# A minibinder against a bacterial phosphatase

The starting design is a 79-residue minibinder that lays its first strand alongside a strand of its target, a phosphatase from Pseudomonadota, and rests a loop and a helix against a neighboring target helix. All structures here are computed models, and all outcomes are predictions drawn from them, not measurements.

Target sequence: MGRIFVFLVTCMMLVQESSALEYSDMKDLLNFHQITATIATSGQPSAHQFLGVVKEGYSAVINLATFTSPSAVIEEDKIVSELGMLYIHIPVDWEAPTVEDLKVFFRVMEALDGQKVLVHCAMNYRVSAFMYKYLTLIKGHEHDASTSPILRSWQPSMSDSWKSILALKTDDF

Starting binder: DDDDDDLLIFMKIRIVIHFQKVGGKIMARFRIYFKIFHPDGEDDRDYVEDFEFYFPFDDKMLRYLKYFLKYLKELQKKV

The two are predicted to dock like this:
């Protein structure tokens, strides 16, 4: 069992390295932004783009968009999991994000610490805010270092509900 | 599990977690899919099983999730 698994994984890695087949570069993901070596963020990937995500060594995908998002990919959970990645869906209502949504996100990110994770929503706005809160409140990182270019450009025009999310403090959890 | 060259078994594990709001509470739905193949077997010998678990999301669930994912990762190494 273990020897067969190691051989198959090695063969798959060698085929992947030698393949000149077309698959999307991670940087072609909508509104792509790399947070750390193991945490990437984006807007909604197309179904085909998940192949590039797994080939870049990602092991998990977290989707914060809702099923009603216009850009939602049908059967994204099946597509991602069939590629061998963990799929986690935390639907965050664009009009009404909650502290409970954020608590779920924190706990999921803590459980996946050290793994290569792609976190996405429709346009990377929800993700930019949630990642900022995670990096500042849970990881203790500096405010400016935790503010992605998308979050920085969005803050002047974000709704009151999203301003309330950004204003949450440790005592609110 | 064995080292016999005459028997090749392939196993694929898919893990899907959906969070949903039910009556003002957040529930986690876990689905774990097993598929076992035989490289020279007929298609009707492929085995697929899925398990569903529903939990209220709390601090116990977080600790349980960590151990569960670690266990599944170790299981995947053996296939």
């Amino acid at each position: 069992m273990g020897r067969i698994f190691v051989f198959l994984v090695t063969c798959m890695m060698l085929v992947q390295e030698s393949s000149a087949l077309e698959y999307s570069d991670m940087k072609d993901l909508l509104n792509f932004h790399q947070i750390t070596a193991t945490i990437a963020t984006s807007g909604q990937p197309s179904a085909h783009q998940f192949l590039g995500v797994v080939k870049e060594g990602y092991s998990a995908v977290i989707n914060l968009a809702t099923f009603t998002s216009p850009s939602a990919v049908i059967e994204e959970d099946k597509i991602v999991s069939e590629l061998g990645m963990l799929y986690i869906h935390i639907p965050v209502d664009w009009e009404a994000p909650t502290v409970e949504d954020l608590k779920v996100f924190f706990r999921v990110m803590e459980a996946l610490d050290g793994q290569k994770v792609l976190v996405h929503c429709a346009m990377n706005y929800r993700v930019s805010a949630f990642m900022y809160k995670y990096l500042t409140l849970i990881k203790g990182h500096e405010h400016d270092a935790s503010t992605s270019p998308i979050l920085r450009s969005w803050q002047p025009s974000m709704s009151d509900s999203w301003k309330s999310i950004l204003a949450l403090k440790t005592d609110d959890f | 599990d064995d080292d016999d060259d005459d028997l090749l078994i392939f196993m694929k594990i898919r893990i899907v977690i959906h969070f949903q709001k039910v009556g003002g509470k957040i529930m986690a739905r876990f689905r774990i899919y097993f598929k076992i193949f035989h490289p020279d077997g007929e298609d009707d010998r492929d085995y697929v099983e899925d398990f569903e678990f529903y939990f209220p999301f709390d601090d116990k669930m977080l600790r349980y999730l960590k151990y569960f994912l670690k266990y599944l990762k170790e299981l995947q190494k053996k296939v």

Binder residues Ile15, Ile17 and Phe19 form backbone hydrogen bonds with the target's Tyr87 and His89, while their side chains cover its hydrophobic Leu86, Ile88, Ile90, Val104 and Val108. The binder's Arg14, His18 and Lys21 add polar contacts, and its helix leans on target Arg107, Ala111 and Leu86.

Each step mutates the current lead, the best binder so far.

## The paired strand and the helix beside it

Do I15T and F19W together weaken predicted binding? Yes, greatly. Originally, binder Ile15 touches target Leu86 and binder Phe19 lies between the target's strand and helix. The variant has no reliable modelled placement. A more polar residue at 15 or a bulkier ring at 19 could be responsible, but this step cannot separate them.

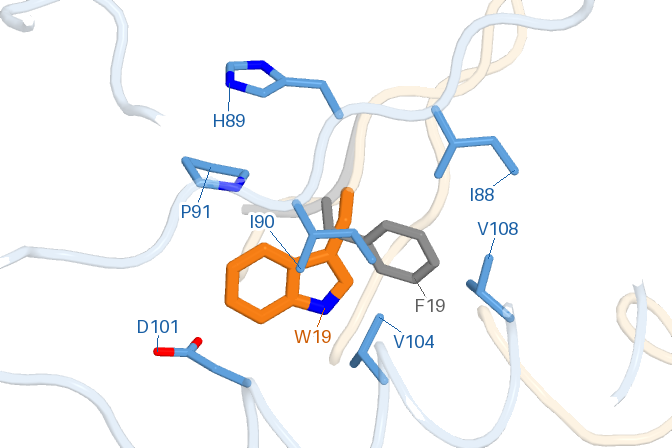
F19W near target Ile88, Ile90, Val104 and Val108, with the old side chain gray, the new one orange and target residues blue. Dashes in these pictures mark polar contacts in a single prediction; the discussion ignores those that don't recur across predictions.

Does the L62P, L69F variant lose affinity? No, predicted affinity is about the same. Binder Pro62 still touches target Arg107, and binder Phe69 reaches beyond target Leu86 to Ala111 and Leu112. However, binder Asp59 loses its salt bridge to Arg107, so gains and losses may cancel. Neither mutation is kept.

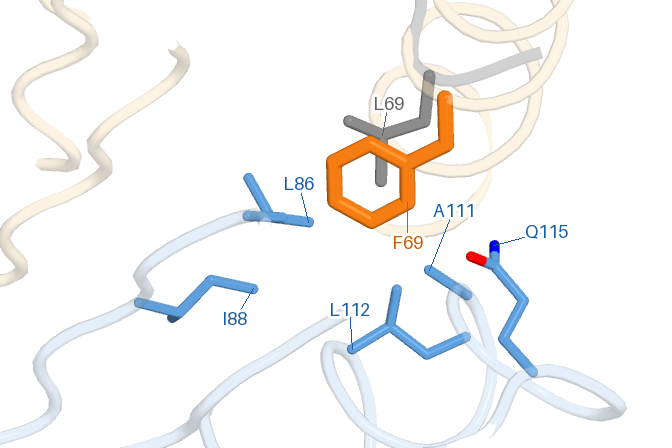
L69F beside target Leu86, Ala111 and Leu112.

Relative to the current lead, is the K78H variant a tighter or a looser binder? Neither, in the prediction. The binder shifts, but neither lysine nor histidine at this helix position makes a lasting contact with the target. The lead stands.

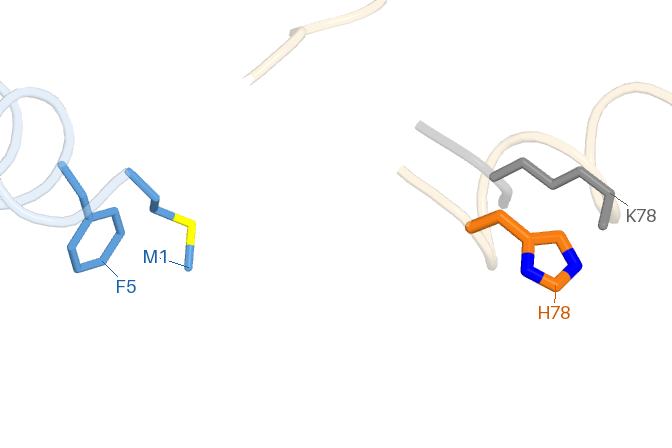
K78H with target Met1 and Phe5.

Does R14Y help, hurt or make little difference? It is predicted to be neutral. Tyrosine lies against target Ser81 and Glu82 as arginine does, but without the hydrogen bond to Ser81. As the binder shifts, its Tyr33, Lys35 and Leu62 pick up target Lys78, Glu82 and Val108, respectively. Its Ile15 loses a backbone bond to target Tyr87, and its Leu65 leaves target Ala111. The trade appears even and is not adopted.

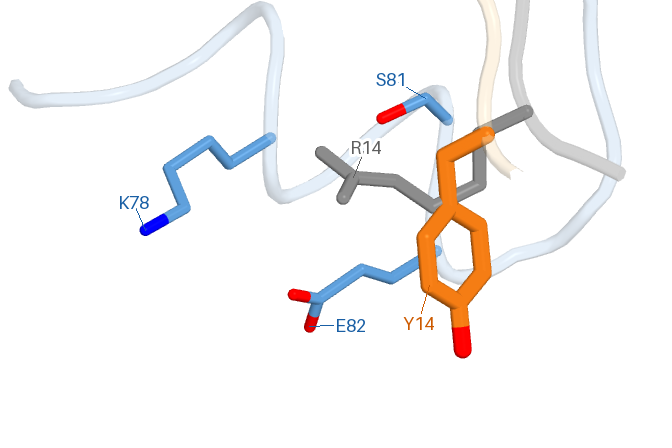
R14Y near target Lys78, Ser81 and Glu82.

Does K21D make this a weaker binder? No, modelled binding is essentially unchanged. Reversing the charge removes the salt bridge to target Asp101, and in the shifted complex binder Ile26 leaves target Glu100. The bridge may be worth little because water competes for both charges. The starting design remains the lead.

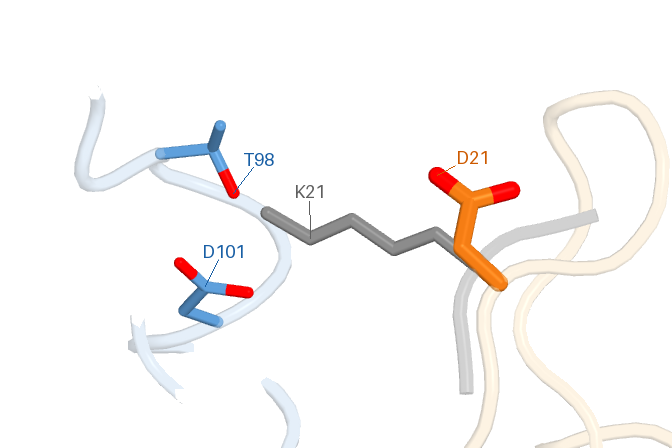
K21D beside target Thr98 and Asp101.

## The binder's helix

Does the L65F variant lose affinity? No, it is predicted to gain affinity, and it becomes the current lead. Binder Leu65 touches target Ala111, whereas phenylalanine has no consistent partner on the target in this model. The binder also shifts, and its Asp59 loses the bridge to target Arg107. These contacts do not explain the gain.

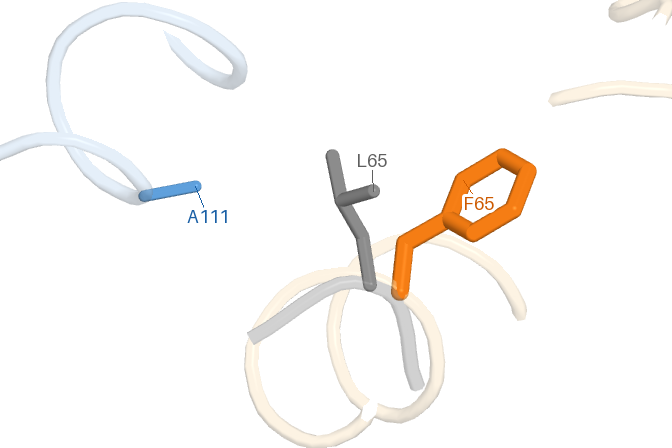
L65F near target Ala111.

Is binding tighter or looser when L62F is added? It is predicted to be tighter, so the lead now carries both phenylalanines. The ring keeps leucine's contact with target Arg107 and extends to Glu110, plausibly resting on the carbon stems of these charged side chains. Arg107 also regains its bridge to binder Asp59 and forms a hydrogen bond with the backbone of binder Phe57. Phe57 leaves target Val104, while binder Leu69 reaches target Ala111.

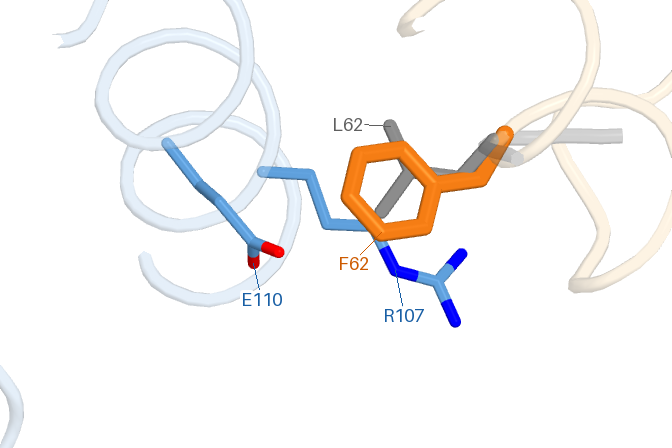
L62F beside target Arg107 and Glu110.

Is K73E helpful, harmful or neutral? It is neutral in the prediction and is not kept. Although the binder shifts, both lysine and glutamate rest against target Gln115. That partner is uncharged, which may be why either charge is tolerated.

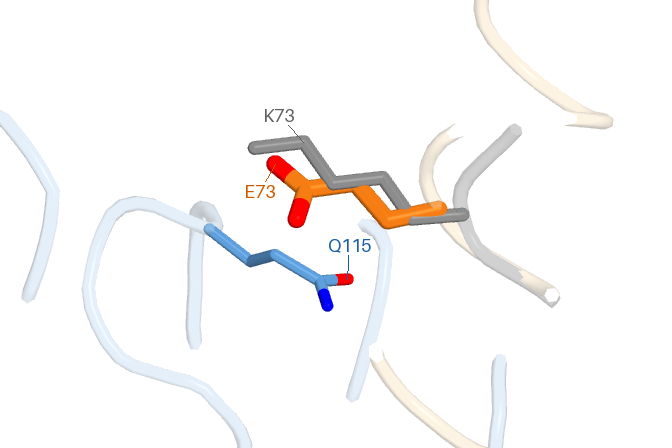
K73E near target Gln115, with the old binder laid onto the new pose.

## The binder's sheet and its surroundings

Does I26L weaken binding? Yes, predicted binding is weaker, so isoleucine stays. On the binder's second strand, Ile26 touches target Glu100 and Val104, but leucine reaches only Val104. Binder His18 also loses target Phe67, and binder Phe57 loses its backbone bond to target Arg107. The two side chains are the same size, so the position of the branch probably matters.

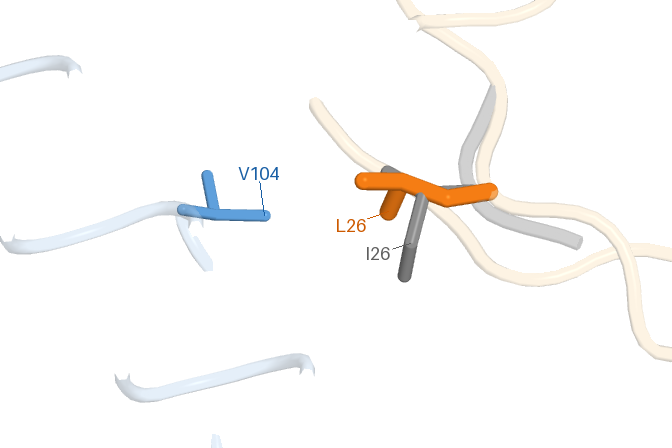
I26L beside target Val104, with the old binder laid onto the new pose.

Does the F19H, F62Y variant lose affinity? Yes, the predicted loss is large. Binder His19 keeps the backbone pairing with target His89 but no longer covers target Ile88 or Val108, and binder Ile17 comes off target Leu86. On the binder's helix, Tyr62 holds target Arg107 and exchanges Glu110 for Val108. A small polar ring on a hydrophobic patch is a likely cause, though the tyrosine may contribute. Both are discarded.

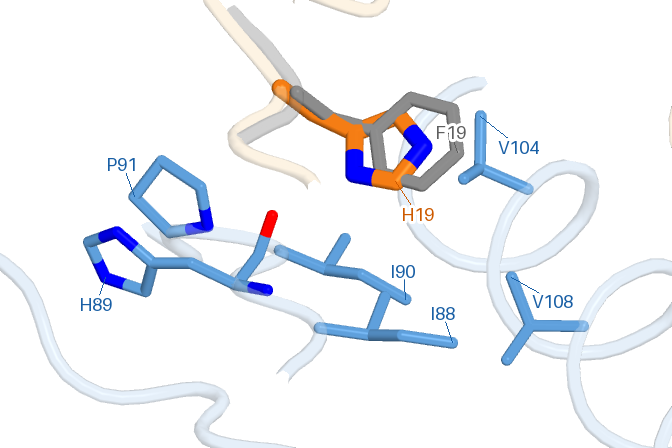
F19H among target Ile88, His89, Ile90, Val104 and Val108.

Does D50E give a tighter or a looser binder than the current lead? Neither; computed affinity roughly matches, and the lead stands. This position on the binder's third strand has no stable contact with the target, whichever acid occupies it.

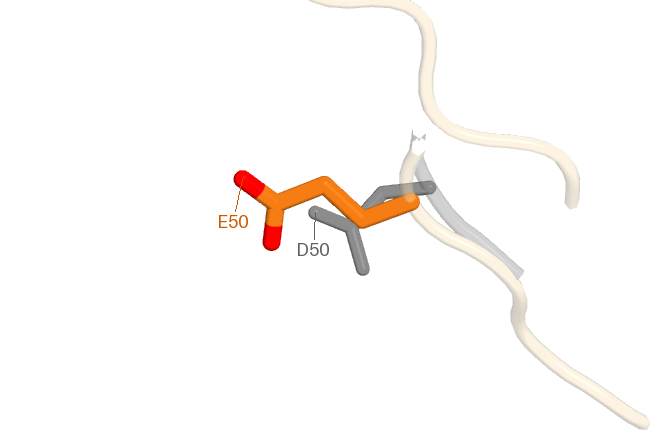
D50E, with the old binder laid onto the new pose and no target residue close enough to draw.

Does H18S help, hurt or leave things as they are? Predicted binding stays about level. Binder His18 lies against target Phe67 and hydrogen-bonds to target Asp77 and His89, whereas serine only grazes His89. The binder shifts and its Lys12 meets target Glu82. Histidine's bonds may do little more than repay the cost of shedding water. It nevertheless stays in the lead.

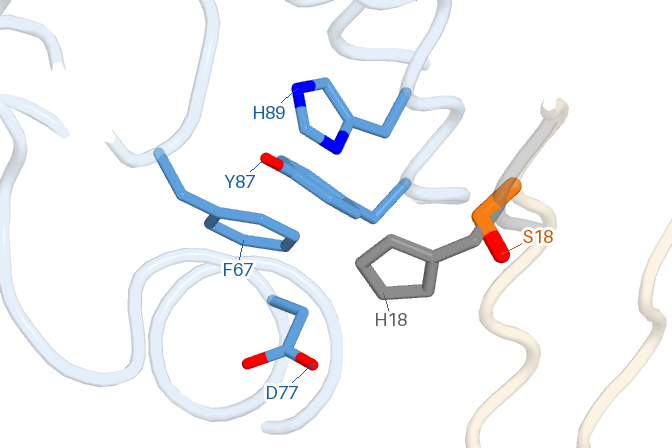
H18S near target Phe67, Asp77 and His89.

Does F19W alone make the current lead a weaker binder? Yes, far weaker in the prediction, and it is rejected. Tryptophan preserves the backbone bond to target His89 and touches target Ile90 and Val104, but loses Ile88 and Val108. Binder Ile17 again leaves target Leu86. Histidine loses the same contacts, suggesting that this site suits phenylalanine's particular size and nonpolar character, and that being aromatic is not enough.

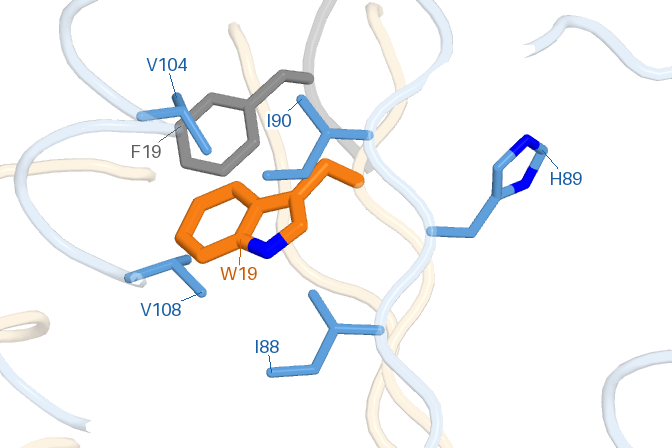
F19W among target Ile88, Ile90, Val104 and Val108.

Do E49I and F51Y together cost affinity? No, modelled affinity is preserved. Both sit on the binder's third strand and engage no target residue consistently, before or after, which probably explains the indifference. Neither is carried forward.

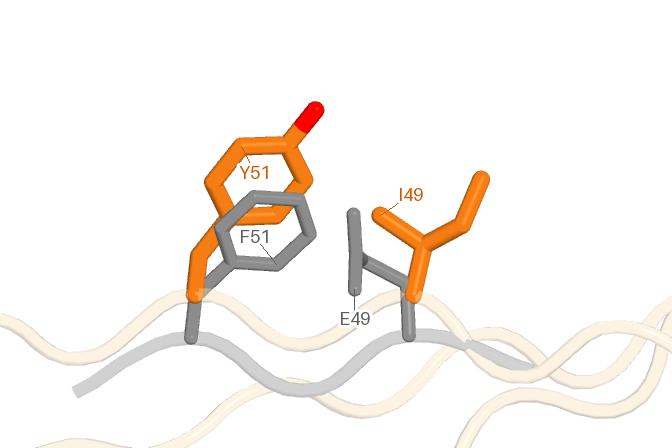
E49I and F51Y, with the old binder laid onto the new pose and no target residue close enough to draw.

## The third strand and the helix at the rim

With E52D and K73R, is binding tighter or looser? Neither; it is predicted to match the lead, which stays. Binder position 52 has no regular target partner with either acid. Where binder Lys73 rests on target Gln115, arginine hydrogen-bonds to the backbone and side chain of target Ser59. The binder's Lys12 and Phe57 gain target Glu82 and Val104, but its Phe65 leaves target Val108 and its Leu69 leaves target Ala111 and Leu112, all contacts present in the current lead. Those losses may offset the new bonds.

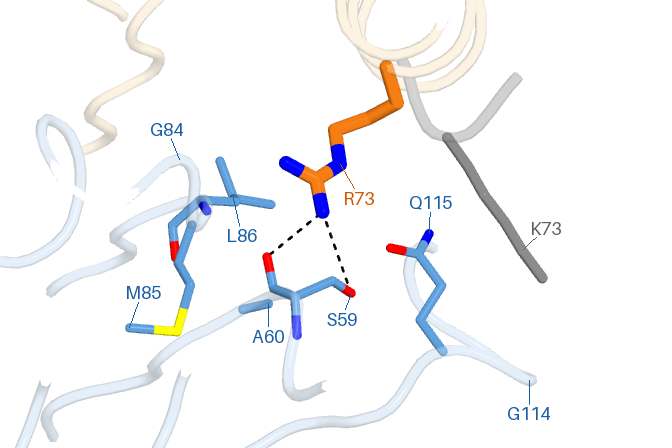
K73R near target Ser59, Leu86 and Gln115.

Does pairing D50E with K73R help, hurt or do neither? It helps predicted binding, and both mutations are kept. Binder Glu50 still has no lasting target contact. Binder Arg73 makes the same bonds to target Ser59, and now also hydrogen-bonds to target Gln115 and lies against Leu86. The binder's Phe57 regains target Val104, while its Phe65 and Leu69 lose the same contacts as in the previous step. Arginine's fuller engagement may explain the gain, but D50E alone and K73R with E52D are both neutral, so the credit belongs to the pair.

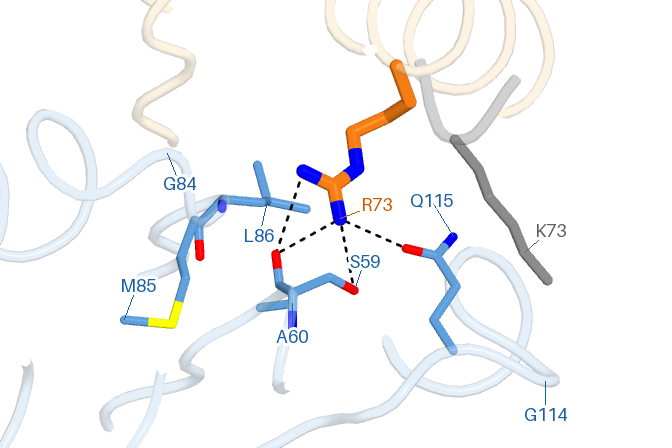
K73R with target Ser59, Leu86 and Gln115.

## What this target wants

The best design carries D50E, L62F, L65F and K73R. It is predicted to bind far better than the start, with a confidently modelled interface.

Final binder: DDDDDDLLIFMKIRIVIHFQKVGGKIMARFRIYFKIFHPDGEDDRDYVEEFEFYFPFDDKMFRYFKYFLKYLRELQKKV

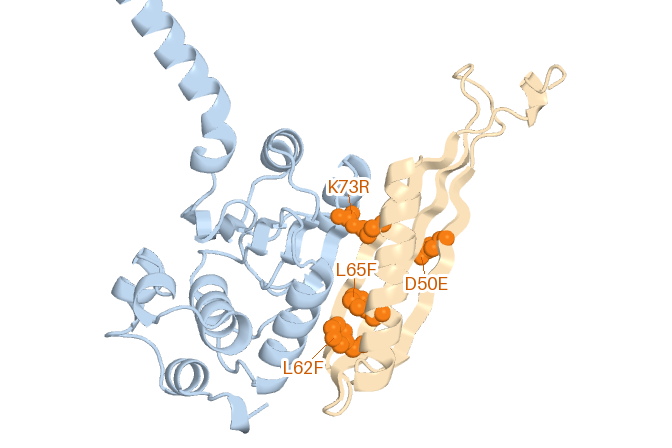
The whole final complex, with the target pale blue, the binder pale orange and the side chains that differ from the start as orange spheres.

The predictions favor a binder strand that pairs with target Tyr87 and His89 and covers the adjoining hydrophobic patch with isoleucines at 15 and 17 and phenylalanine at 19. Next to it, binder position 26 does better with isoleucine than with leucine.

On the binder's helix, they favor phenylalanine at 62, against target Arg107 and Glu110, and at 65, for reasons the contacts leave open. Arginine at 73, reaching target Ser59 and Gln115, is favored when accompanied by binder Glu50.

The polar contacts at binder positions 14, 18 and 21 appear replaceable, and mutations confined to the third strand or position 78 change little. The main thing to avoid is disturbing binder Phe19: every variant with a larger or more polar ring there is predicted to bind far more weakly.